Researcher: The target is a DUF4440 domain-containing protein from Bacteroidota: MKRIMITGILSLTTFLFATGQTKMIPSLNNQKKEKMDTTILKNTIVKKAIDALQAADRQTWFSMFTIEAELYDDGNKMDFKTFFDIGHERFTSIDKVENNGLNVYGKFHSDKWGDFKTYFRFHINDKDKIERLDVGQADY

The starting design is a 65-residue minibinder: SEQEKLAEEVRRLIRRVRRRAKDKEAGRKLVARLYEMLEDIAKGGPLFFLNRGFEALERAARAIE

Folding the sequences together gives this model.
């Protein structure tokens, strides 16, 4: 049961260090989110969305969706806003892309719950807004 | 709802760990993790993560019985 990851120590400590703070610096280095290579994402709307997700840029992320956008999680309809409001779950790799750039497959990370192969399937309307996102566990 | 179904499974596992864990400190740590999962379920967290996390905690529970 050793998966209690105390990696949630947040990144603000670098600024606090400049003000004469404490010993948080080693933990800050471990929080550094490595920039994941997203050049495989050729659809510009999908790439912008995934880049926003990776950066925890909630404003950009939500701005890319229609007001009535739907979210499905392993086929179950979910409340879209609360689903993405919990933490900084993020891809650690993009392993393949299908369906003209709309279906993204990769390893997805939760600091609390671990890593899982995951699909993101985007449904984009004629105004370049995402009107539906399907996410879930993937087997590839 | 699928969230309510998972929450009930988590509560059932909490009762099992409290009843059956031989290593009581490991049992307390595992129960704390299970309560943390209940919080994430209540916030509407991603079920595909939470389902996999629950499977891992279920295996951990059996390992300390």
């Amino acid at each position: 049961m050793k998966r209690i990851m105390i990696t949630g120590i947040l990144s603000l400590t670098t600024f606090l260090f400049a003000t004469g703070q404490t010993k948080m610096i080693p933990s800050l280095n471990n929080q550094k989110k490595e920039k994941m290579d997203t050049t495989i994402l050729k659809n510009t709307i999908v790439k912008k969305a995934i880049d926003a997700l990776q950066a925890a840029d909630r404003q950009t992320w939500f701005s890319m969706f229609t007001i009535e956008a739907e979210l499905y999680d392993d086929g179950n309809k979910m409340d879209f806003k609360t689903f993405f409001d919990i933490g900084h779950e993020r891809f650690t790799s993009i392993d393949k892309v299908e369906n003209n750039g709309l279906n993204v497959y990769g390893k997805f990370h939760s600091d609390k719950w671990g890593d899982f192969k995951t699909y993101f399937r985007f449904h984009i309307n004629d105004k370049d807004k995402i009107e539906r996102l399907d996410v879930g566990q993937a087997d590839y | 709802s699928e969230q309510e179904k998972l929450a009930e499974e988590v509560r059932r596992l909490i009762r099992r760990v409290r009843r059956r864990a031989k290593d009581k400190e490991a049992g307390r740590k595992l129960v704390a993790r299970l309560y943390e999962m209940l919080e994430d379920i209540a916030k509407g967290g991603p079920l595909f993560f939470l389902n996999r996390g629950f499977e891992a905690l279920e295996r951990a529970a059996r390992a300390i019985e």

How does it sit on the target?

Modeller: All structures and binding outcomes here are computed predictions, not measurements. Binder helix 2 lies against the target's Lys112 and Trp113. On helix 3, Phe48 and Phe49 cover a largely hydrophobic strand surface that includes target Phe108, Phe116 and Val135. Each design makes replacements in the parent, meaning the best binder so far.

Researcher: On helix 2, Arg33 hydrogen-bonds to the target's Lys112 backbone and, like Met37, rests against target Trp113. Is Arg33Asp with Met37Tyr expected to keep, gain or lose binding?

Modeller: It is likely to lose a great deal, and no reliable pose emerges. Aspartate is probably too short for the backbone bond, and tyrosine may crowd the tryptophan, but their effects cannot be separated.

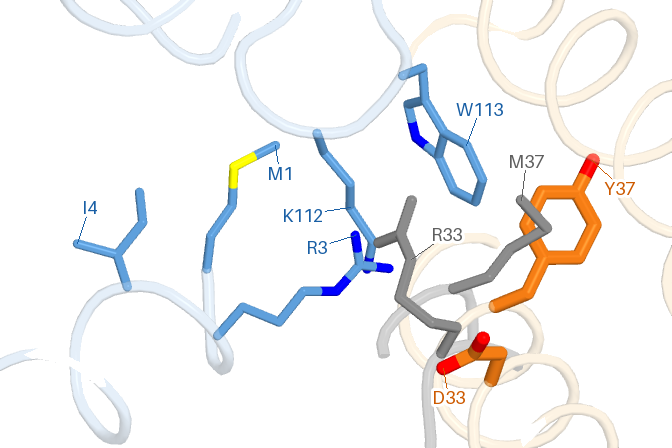
Arg33Asp and Met37Tyr near target Lys112 and Trp113, with old side chains gray, new ones orange and target residues blue. These views use one predicted model apiece and draw its polar contacts as dashes; the text follows the consensus of the predictions, so the two can differ.

Researcher: What happens with Met37Leu and Phe48Thr? Met37 meets target Trp113, while Phe48 touches target Asp73, Phe108, Thr118 and Val135 through Gln137.

Modeller: Predicted binding gets much weaker, with no dependable placement. Small, polar threonine probably cannot cover the ring's broad footprint, though leucine may contribute to the loss.

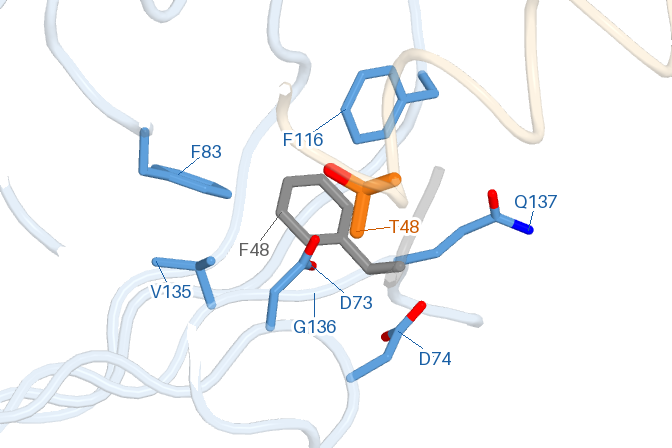
Phe48Thr with target Asp73, Val135 and Gln137.

Researcher: Gln3 on helix 1 touches target Met78, and Met37 touches target Trp113. Is complex formation favoured or disfavoured by Gln3Ile with Met37Phe?

Modeller: Strongly disfavoured in the prediction, which leaves the pose uncertain. A rigid ring may fit the tryptophan less well than flexible methionine does, but either replacement could be responsible.

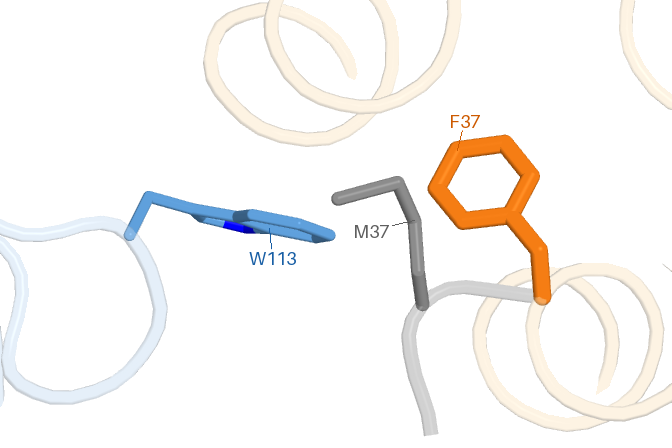
Met37Phe beside target Trp113.

Researcher: Leu30 on helix 2 has no steady target contact. Should Leu30Ile keep, gain or lose binding?

Modeller: It is likely to keep it. Isoleucine makes no lasting contact either, so this looks like a tolerated hydrophobic swap. The parent stays.

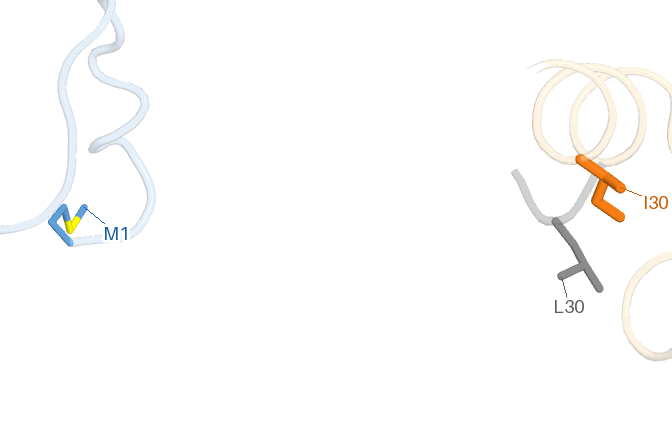
Leu30Ile with target Met1.

Researcher: Glu2 on helix 1 touches target Asn76. Leu47 on helix 3 lies against target Met78 and bonds through its backbone to target Asp73. What happens with Glu2Asp and Leu47Tyr?

Modeller: Predicted binding gets weaker. Without a trustworthy pose, contacts cannot tell us whether the shorter acid or the bulkier ring is responsible.

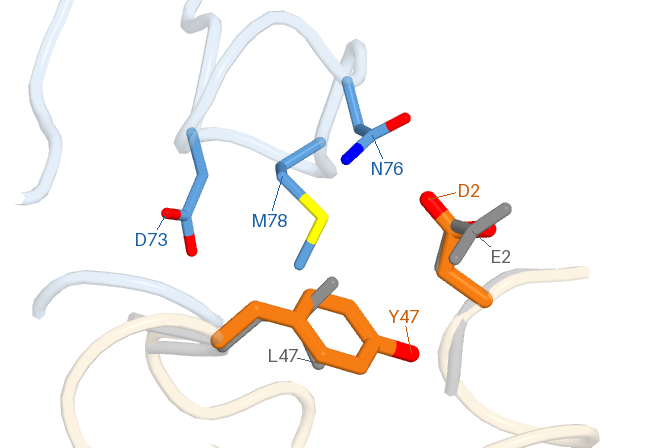
Leu47Tyr and Glu2Asp, laid onto the parent's pose, with target Asp73, Asn76 and Met78.

Researcher: Is the complex favoured or disfavoured by Phe48Val alone, replacing the ring that lies across target Phe108, Thr118 and Val135?

Modeller: It is predicted to be disfavoured, and the binder has no clear placement. Valine is still hydrophobic, which suggests that this position also needs size or a flat face.

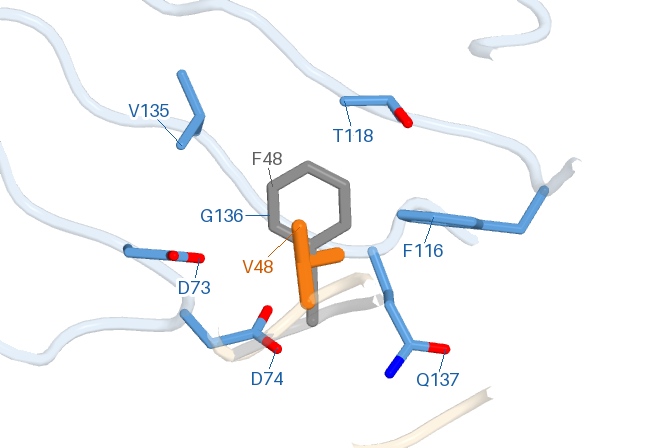
Phe48Val with target Asp73, Thr118 and Val135.

Researcher: Pro46, in the loop before helix 3, touches target Phe83. Is Pro46Leu expected to keep, gain or lose binding?

Modeller: It is likely to gain, and becomes the parent. Leu46 reaches target Asp73 and Phe84, although binder Phe48 and Arg52 stop packing against target Gln137. A longer hydrophobic side chain and a freer backbone may let the loop settle better.

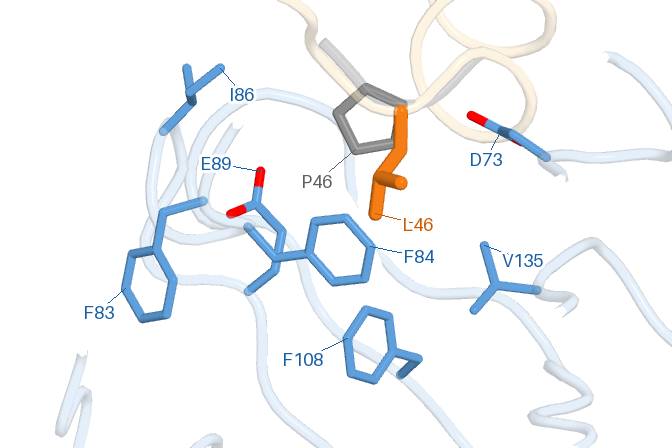
Pro46Leu with target Asp73, Phe83 and Phe84.

Researcher: Phe49 contacts target Glu89, Phe108, His109, Ser110, Trp113 and Phe116, while Leu57, further along helix 3, grazes that tryptophan. What happens with Phe49Tyr and Leu57Trp?

Modeller: Modelled binding gets much weaker, with no convincing pose. Burying a hydroxyl may be costly, or the added bulk at either position may not fit.

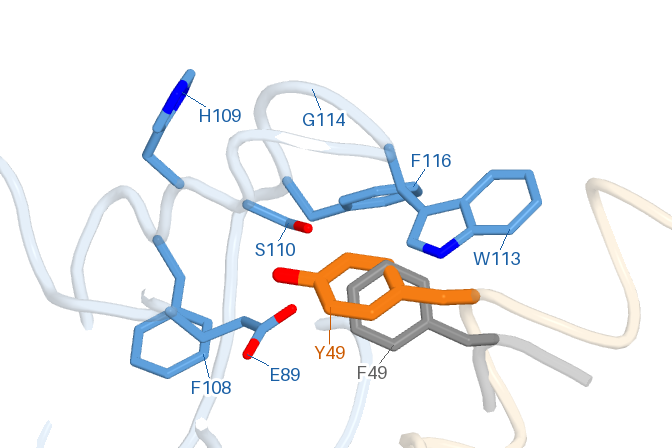
Phe49Tyr with target Glu89, Phe108, Trp113 and Phe116.

Researcher: Do Lys29Gln and Phe49Ile favour or disfavour the complex? Lys29 on helix 2 has no steady target contact, and Phe49 occupies that same aromatic pocket.

Modeller: The prediction strongly favours it, and both replacements carry forward. Ile49 keeps the pocket contacts except target His109, while Gln29 makes no lasting contact. Binder Phe48 regains target Gln137, and Leu46 loses target Asp73. Compact isoleucine plausibly fits better, though its effect is not isolated.

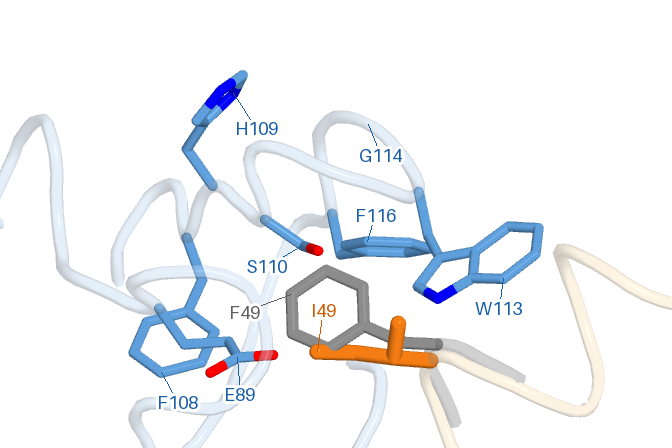
Phe49Ile with target Phe108, His109, Trp113 and Phe116.

Researcher: Lys43 on helix 2 leans on target Ile86. What happens if we go with Lys43Gly?

Modeller: Predicted binding is roughly unchanged, so the parent stays. Glycine only brushes target Thr82 and Ile86, and binder Glu36 stops packing against target Lys112. The binder's lysine apparently adds little.

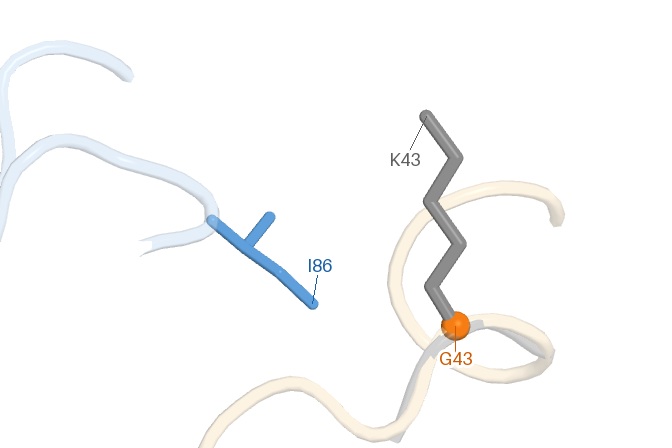
Lys43Gly near target Ile86, with the parent laid onto the new pose.

Researcher: Arg52 on helix 3 touches target Phe116 and, in the starting design, hydrogen-bonds to target Gln137. Does Arg52Ala favour or disfavour the complex?

Modeller: It is predicted to favour it, giving a new parent. Alanine contacts both residues, and the pose shifts. Binder Glu36, Leu46 and Phe48 gain target Trp113, Asp73 and Phe84 respectively, while Gln3, Asp40 and Phe48 lose their packing against target Met78, Ile86 and Gln137. A small side chain may let the helix seat more comfortably.

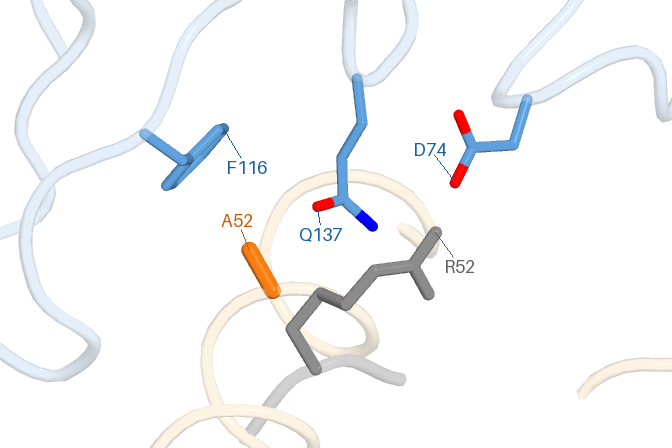
Arg52Ala with target Asp74, Phe116 and Gln137.

Researcher: Arg33 still bonds to the target's Lys112 backbone and shares target Trp113 with Met37. Should Arg33Met with Met37Ile keep, gain or lose binding?

Modeller: It is likely to lose heavily. Ile37 retains the tryptophan, but Met33 has no stable contact. The pose shifts, and binder Leu46 and Phe48 lose target Asp73 and Phe84 respectively. Methionine's side chain cannot donate arginine's hydrogen bond, which may explain part of the loss.

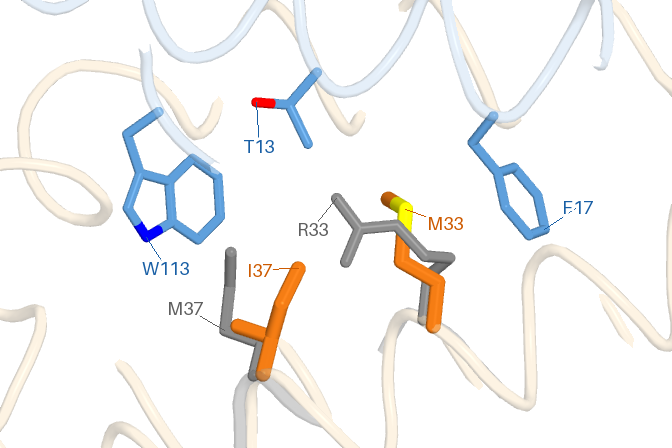
Arg33Met and Met37Ile near target Trp113, with the parent laid onto the new pose.

Researcher: What happens with Glu2Lys, reversing the charge beside target Asn76?

Modeller: Very little changes in predicted binding, and the parent stays. Lys2 still touches that asparagine, so charge seems unimportant here. Binder Leu46 trades target Phe84 for Phe83, and Phe48 also loses target Phe84.

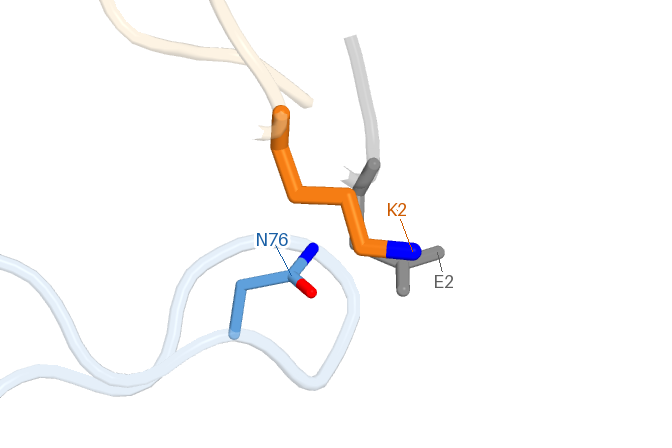
Glu2Lys beside target Asn76.

Researcher: Gln3 now only grazes target Met78. Glu36 on helix 2 forms a salt bridge with target Lys112 and touches target Trp113. Is the complex favoured or disfavoured by Gln3Ile with Glu36Tyr?

Modeller: Strongly disfavoured, as modelled. Ile3 has no steady contact, Tyr36 merely skims the tryptophan, and binder Arg33 stops packing against it. The missing salt bridge is a plausible cause, though Gln3Ile may share the blame.

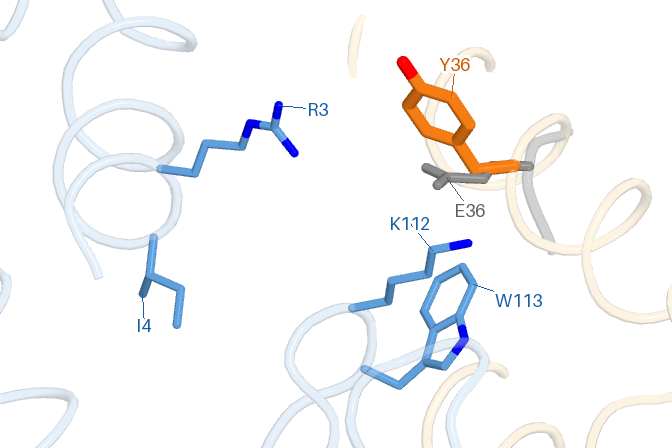
Glu36Tyr with target Lys112 and Trp113.

Researcher: Leu46 touches target Asp73, Thr82 and Phe84, and Ile49 touches target Glu89, Phe108, Trp113 and Phe116. Is Leu46Pro with Ile49Met expected to keep, gain or lose binding?

Modeller: It is likely to lose. Proline returns to target Phe83, and methionine exchanges target Trp113 for Phe84. This agrees with leucine's earlier advantage over proline, but leaves methionine's own effect unclear.

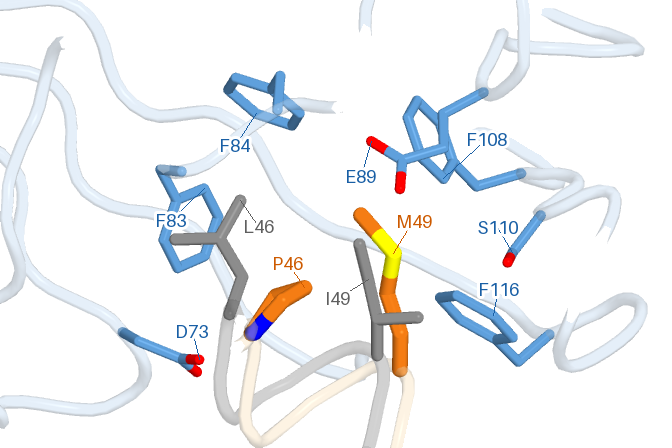
Ile49Met and Leu46Pro with target Phe83, Phe84 and Phe108.

Researcher: What happens with Arg33Asp and Met37Val, where the parent holds the target's Lys112 backbone and Trp113?

Modeller: Computed binding gets much weaker. Val37 still meets the tryptophan, but Asp33 only brushes it and target Leu10, and the backbone bond disappears. Binder Phe48 also loses target Phe84. A short acid probably cannot stand in for arginine, although valine may matter too.

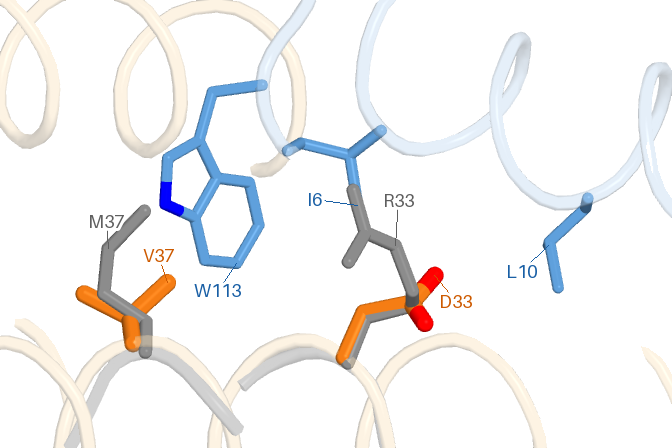
Arg33Asp and Met37Val near target Leu10 and Trp113, with the parent laid onto the new pose.

Researcher: Do Gln3Arg and Arg33Ala favour or disfavour the complex? Gln3 skims target Met78, and Arg33 engages target Lys112 and Trp113.

Modeller: The prediction strongly disfavours it. Arg3 remains marginal, while Ala33 loses the hydrogen bond and scarcely reaches the tryptophan. The pose shifts, taking binder Leu46 and Phe48 off target Phe84, and Ile49 off target Phe108. This suggests that Arg33 helps orient the binder, though it is never replaced alone.

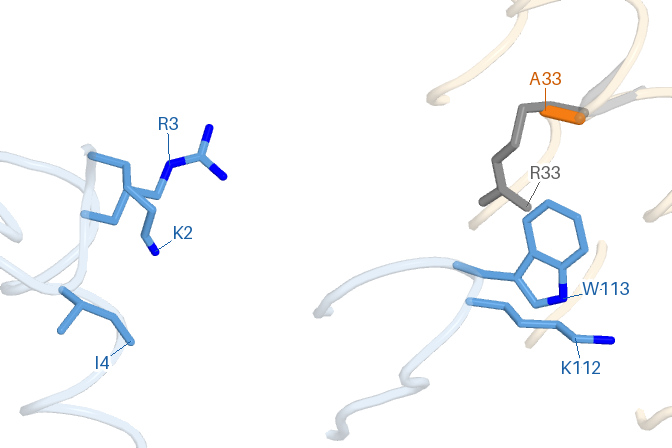
Arg33Ala with target Lys112 and Trp113.

Researcher: Ile49 sits among target Glu89, Phe108, Trp113 and Phe116. Should Ile49Arg keep, gain or lose binding?

Modeller: It is likely to lose. Arginine forms a salt bridge with target Glu89 but gives up target Phe108. The charge pair probably does not repay the lost packing and the cost of stripping water from arginine.

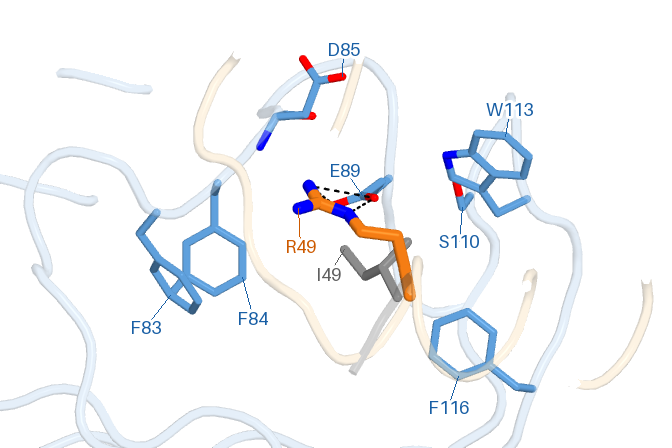
Ile49Arg with target Glu89, Trp113 and Phe116.

Researcher: Which design is best overall?

Modeller: The one carrying Lys29Gln, Pro46Leu, Phe49Ile and Arg52Ala, which is predicted to bind far better than the start: SEQEKLAEEVRRLIRRVRRRAKDKEAGRQLVARLYEMLEDIAKGGLLFILNAGFEALERAARAIE

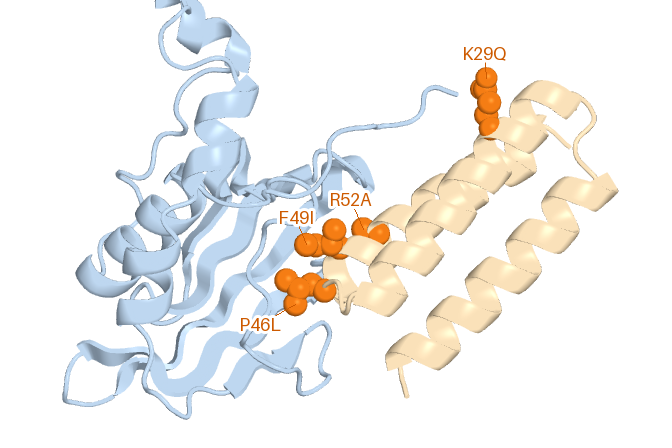
The final complex, with the target pale blue, the binder pale orange and side chains that differ from the start as orange spheres.

Researcher: What does this target want from a binder?

Modeller: The predictions favour hydrophobic side chains sized to their sites: leucine at binder position 46 against target Phe84, a broad ring at 48 across the strands, compact isoleucine at 49 in the aromatic pocket, and small alanine at 52 beside target Phe116. Hydrogen bonds border this patch, from the binder's backbone at 47 and 48 to target Asp73, from Asn51 to target Asp74, and from Glu55 to target Gln137.

On helix 2, they favour keeping Arg33 for the target's Lys112 backbone, the acids Glu36 and Asp40 for that lysine's charge, and Met37 against target Trp113. That advice rests on paired replacements and, for Asp40, on contacts alone. Binder positions 2, 30 and 43 tolerate the replacements tried. The predictions argue against shrinking Phe48, putting arginine at 49, restoring proline at 46, or disturbing the side chains around target Lys112 and Trp113.